The target is the PTS system fructose-specific IIC component from Nocardioides, possibly just one domain of it.

Target sequence: MTSSPAPFTTADLVTLDHPGGQDARDVVASLAARLTDAGRVSDAEAFVEAVMVREALESTVLPGGLALPHARSAAVDTLSVAVARLAAPVSFHDDKPDVDVVLLIAAPEEDPSSYLALLAKIAGACVRTSFRTELRGAGSADEAAGLVTGAIGRI

Starting nanobody, numbered sequentially: QVQLQESGGGLVQAGDSLRLSCAASGRDLEDFAMGWFRQAPGKEREFVAASLGIALYADSVKGRFTISRNNAKNTVYLQMNSLKPEDTAVYYCVAGDNDKGFNILDESKYDYWGQGTQVTVSS

Every structure and binding outcome here is a computational prediction, not a measurement.

Q: The starting nanobody is the first baseline. Its I54, in CDR2, packs against target T60, L62 and A123, while G101 in CDR3 has no steady contact. What does I54→K/G101→L do?

A: It brings a large predicted loss, with no reliable binding pose. A charge probably suits this mostly nonpolar patch badly, though either edit could be responsible.

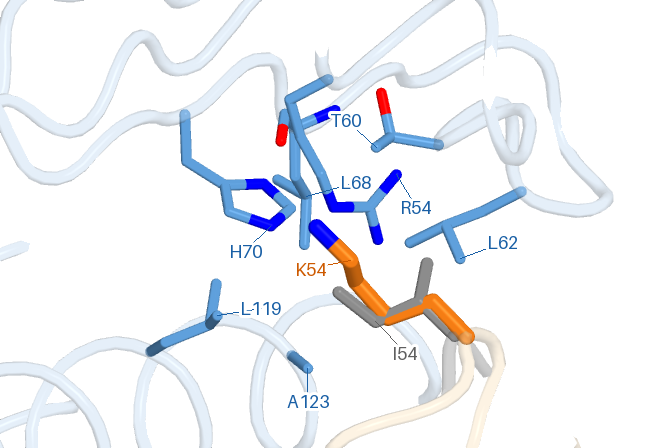
I54→K, overlaid on the baseline pose, near target T60, L62 and A123, with the old side chain gray, the new one orange and target residues blue. Each close-up shows one of several predicted models, with close polar atoms joined by dashes; the description keeps to bonds found in a majority of the models.

Q: What if that same glycine changes alone, as G101→W?

A: The mutant is a poorer predicted binder, even though tryptophan reaches target A125 and A151. The loop may need glycine's flexibility or small size.

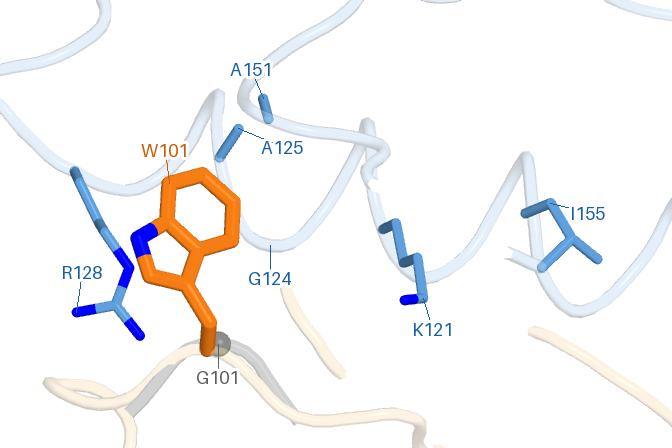
G101→W near target A125 and A151.

Q: How does I54→V/G101→L fare, shortening the side chain against target T60, L62 and A123 and enlarging the glycine?

A: It is predicted to be deleterious. V54 keeps T60 and L62 but loses A123, and L101 only grazes target R128. Thinner packing and a stiffer loop may both contribute.

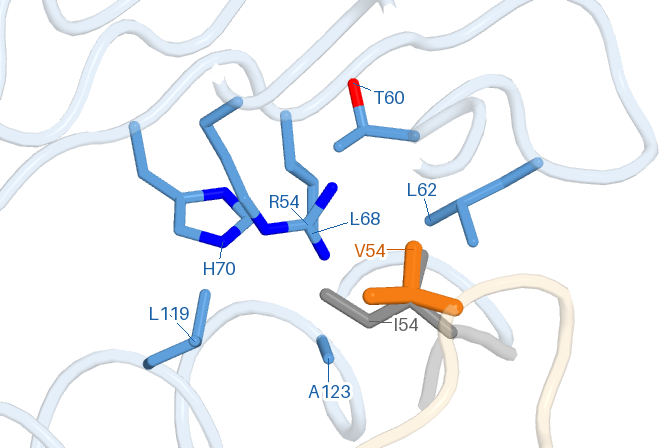
I54→V near target T60, L62 and A123.

Q: Binder L56, also in CDR2, rests on target L119 and A120. What follows from I54→V/L56→D?

A: The predicted loss is large, and the model finds no convincing pose. Burying aspartate against a nonpolar helix face is a likely cost, although the edit is not tested alone.

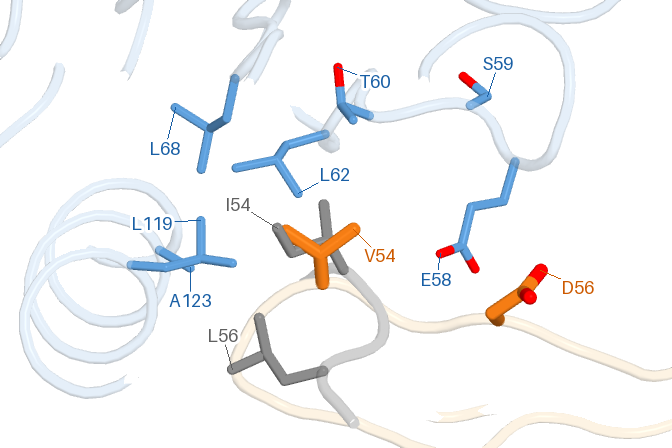
I54→V/L56→D near target T60, L62, L119 and A123.

Q: Binder A55 brushes target R54 and E58, and L105 in CDR3 packs against target L116 and A117. What about A55→K/L105→M?

A: The pair is predicted to be neutral, so the baseline stays. K55 forms a salt bridge with E58, but M105 holds only L116, and the binder's framework F47 loses its contact with L116. These changes may cancel.

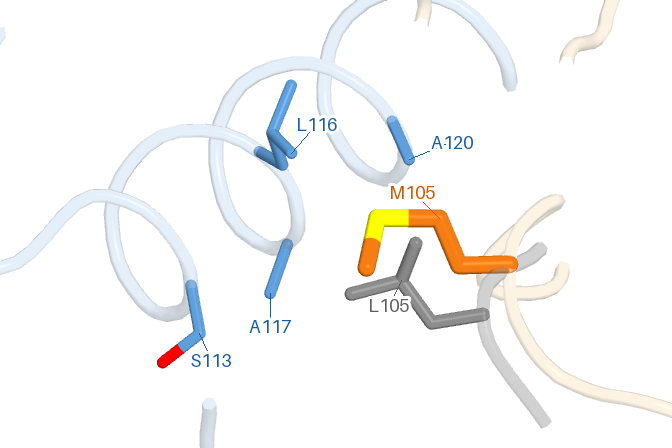
L105→M near target L116 and A117.

Q: What happens with L56→V alone, at the contact with target L119 and A120?

A: This is a poorer predicted binder. Valine retains L119 but not A120, suggesting that leucine's reach matters.

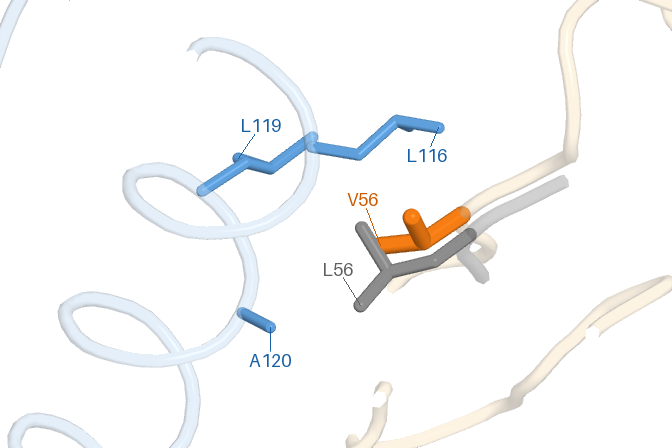
L56→V near target L116, L119 and A120.

Q: Binder L56 and CDR3's I104 both touch target A120. What is the effect of L56→F/I104→W?

A: It is predicted to be strongly deleterious, leaving no dependable pose. Two aromatic rings may crowd the helix, but their individual effects are unknown.

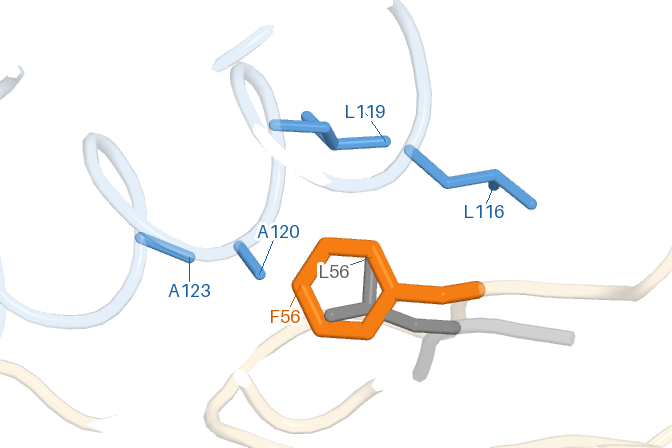
L56→F near target L119, A120 and A123.

Q: Binder L52, in CDR2, lies against target G124, and L105 against L116 and A117. How does L52→G/L105→M compare?

A: The mutant is a much poorer predicted binder, with an uncertain pose. Since M105 appears earlier in a neutral pair, suspicion falls on G52, which removes a packing side chain and may loosen the loop.

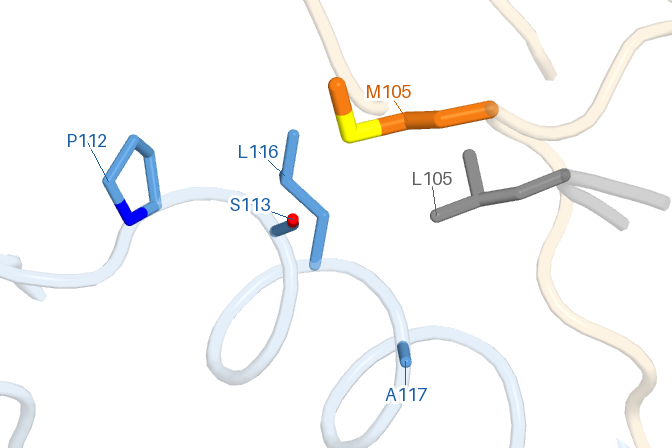
L105→M near target L116 and A117.

Q: Binder G96, in CDR3, has no steady target contact. What comes of changing it along with L105, as G96→V/L105→V?

A: Predicted binding is essentially unchanged, and neither edit is kept. V96 still has no steady partner, while V105 holds target L116 but loses A117. That contact seems dispensable here.

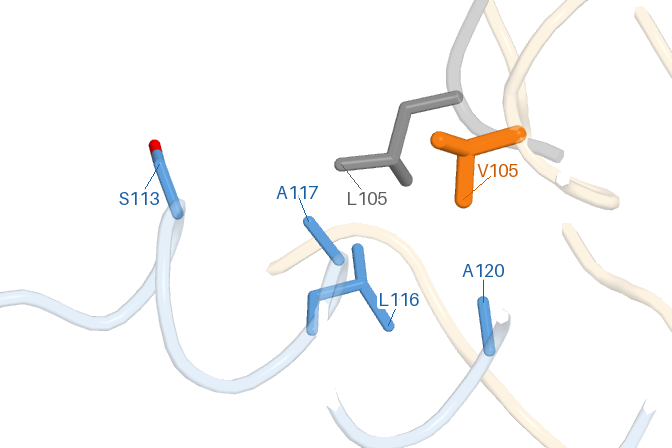
L105→V near target L116 and A117.

Q: And if the valine replaces the other contact-free glycine, in G101→V/L105→V?

A: A large predicted loss results, without a trustworthy pose. V105 is tolerated in the previous pair, which points toward V101. Its branched side chain may hinder a loop shape that glycine allows.

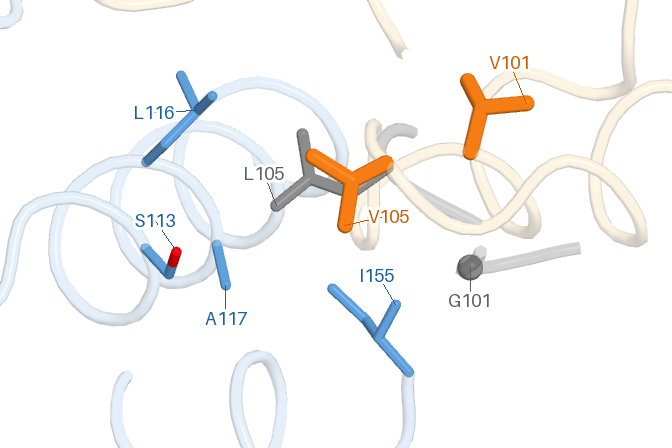
G101→V/L105→V, overlaid on the baseline pose, with target L116, A117 and I155.

Q: What does L56→T do where leucine meets target L119 and A120?

A: This single edit is predicted to be strongly deleterious, and no pose is well supported. Threonine resembles valine in shape yet fares worse, so its hydroxyl probably adds a penalty on this nonpolar surface.

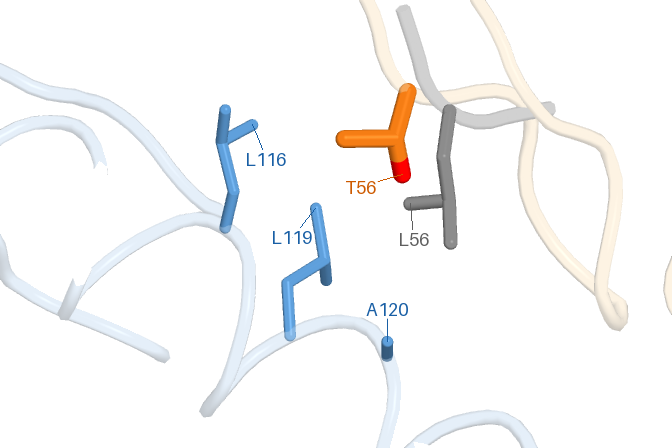
L56→T near target L116, L119 and A120.

Q: In CDR3, N103 skims target A117 and I104 packs against A120. What about N103→D/I104→V?

A: The mutant is a much better predicted binder and becomes the baseline. D103 packs against target K121 and forms a salt bridge with it, while V104 keeps A120. The charge pair is a plausible cause, but the smaller valine may help too.

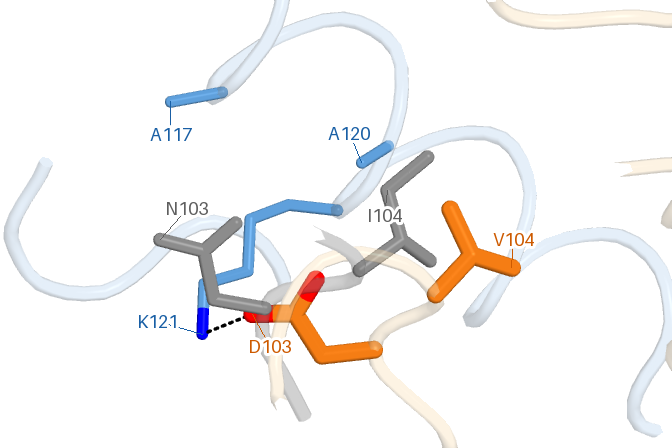
N103→D/I104→V near target A117, A120 and K121.

Q: Binder A55 still makes only glancing contact with target R54 and E58. How does A55→T fare?

A: It gives a predicted gain and joins the baseline. Threonine packs against E58 and hydrogen-bonds to it, apparently turning a weak contact into a specific one.

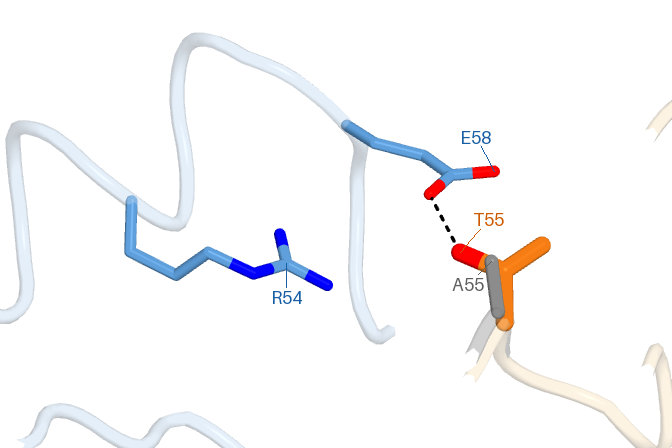
A55→T near target R54 and E58.

Q: Binder L56 now touches target L116, L119 and A120, and L105 touches L116, A117 and A120. What does L56→Y/L105→Y do?

A: The predicted loss is large. Y56 loses L116, and Y105 retains only L116. Binder L52 and N98 gain contacts with target G124, but binder F47 leaves L116, I54 leaves A123, and D59 loses its salt bridge to target R72. The rings seem to shift the whole interface.

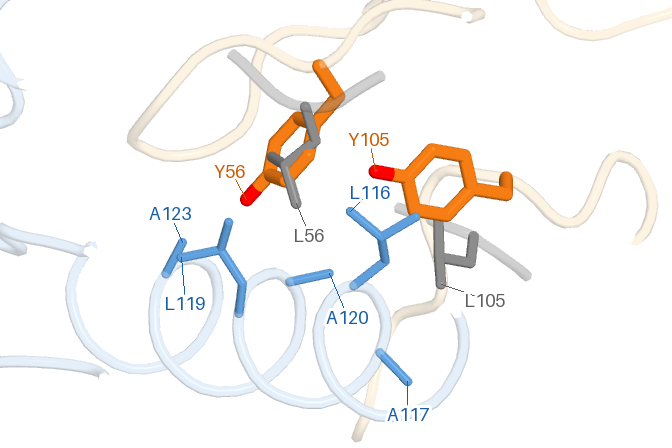
L56→Y/L105→Y near target L116, A117, L119 and A120.

Q: In this baseline, binder L52 packs against target V127, and D99 in CDR3 grazes target R128. What follows from L52→I/D99→E?

A: The pair is predicted to be beneficial, and both edits carry forward. I52 covers target A123 as well as V127, and the longer E99 hydrogen-bonds to the side chain and backbone of target T129. Either could explain the gain.

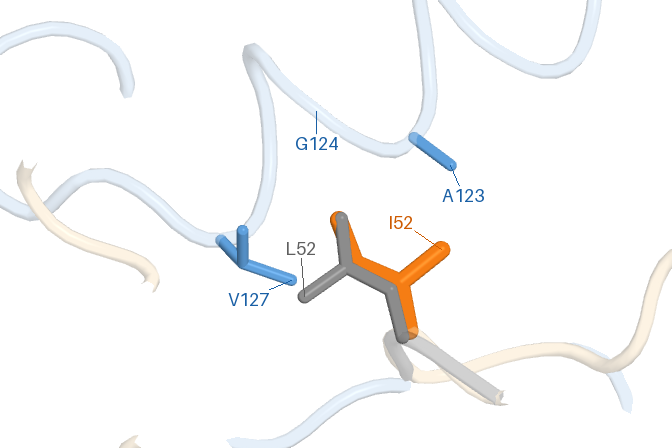
L52→I near target A123, G124 and V127.

Q: Binder K100, in CDR3, lightly touches target R128. What does reversing its charge with K100→E do?

A: The edit is predicted to be neutral and is not kept. E100 also just brushes R128, forming no salt bridge. Binder I52 and N98 gain target G124 but lose A123 and V127 respectively, and E99 loses its backbone hydrogen bond. Opposite charges nearby may offer little unless they actually pair.

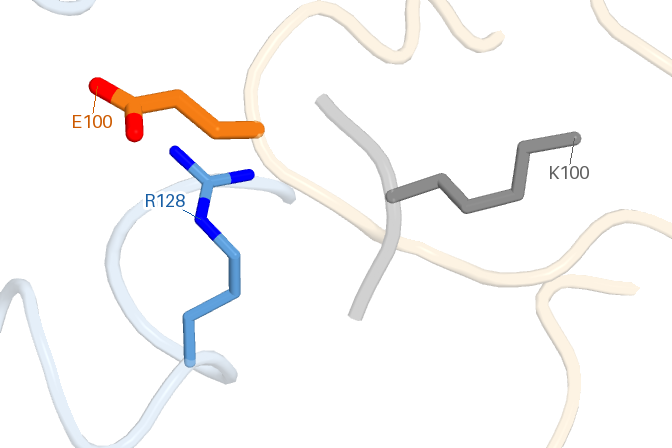
K100→E near target R128, with the baseline overlaid on the mutant's pose.

The best design carries L52→I/A55→T/D99→E/N103→D/I104→V. It is a much better predicted binder than the start, and its interface is modelled with confidence.

Final sequence: QVQLQESGGGLVQAGDSLRLSCAASGRDLEDFAMGWFRQAPGKEREFVAASIGITLYADSVKGRFTISRNNAKNTVYLQMNSLKPEDTAVYYCVAGDNEKGFDVLDESKYDYWGQGTQVTVSS

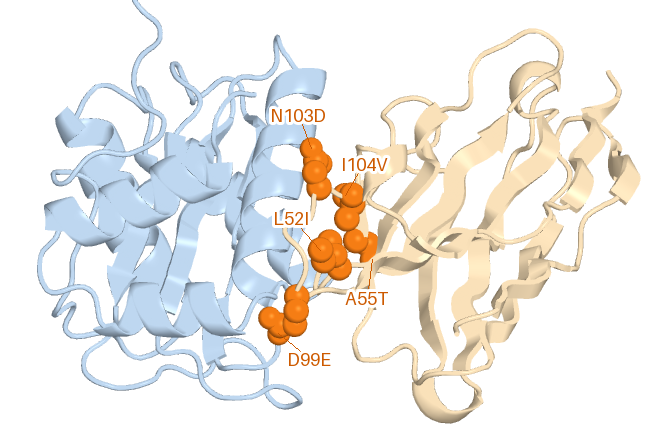
The final complex, with the target pale blue, the binder pale orange and side chains that differ from the start as orange spheres.

For this target, the predictions favor medium-sized aliphatic side chains against the helix face running from L116 to V127. Binder I52, I54, L56, V104 and L105 supply them, with framework F47 also covering target L116 and I54 reaching target T60. Leucine is preferred at binder position 56, where every replacement tried comes with a predicted loss, while position 105 appears to tolerate methionine or valine.

Around that core, the predictions favor polar groups that reach a definite partner: binder T55 with target E58, D59 with R72, E99 with T129, and D103 with K121. They argue against replacing binder G101, removing the side chain at 52, placing charged or polar groups at 54 or 56, and adding aromatic rings at 56, 104 or 105, though several of these cautions rest only on paired edits.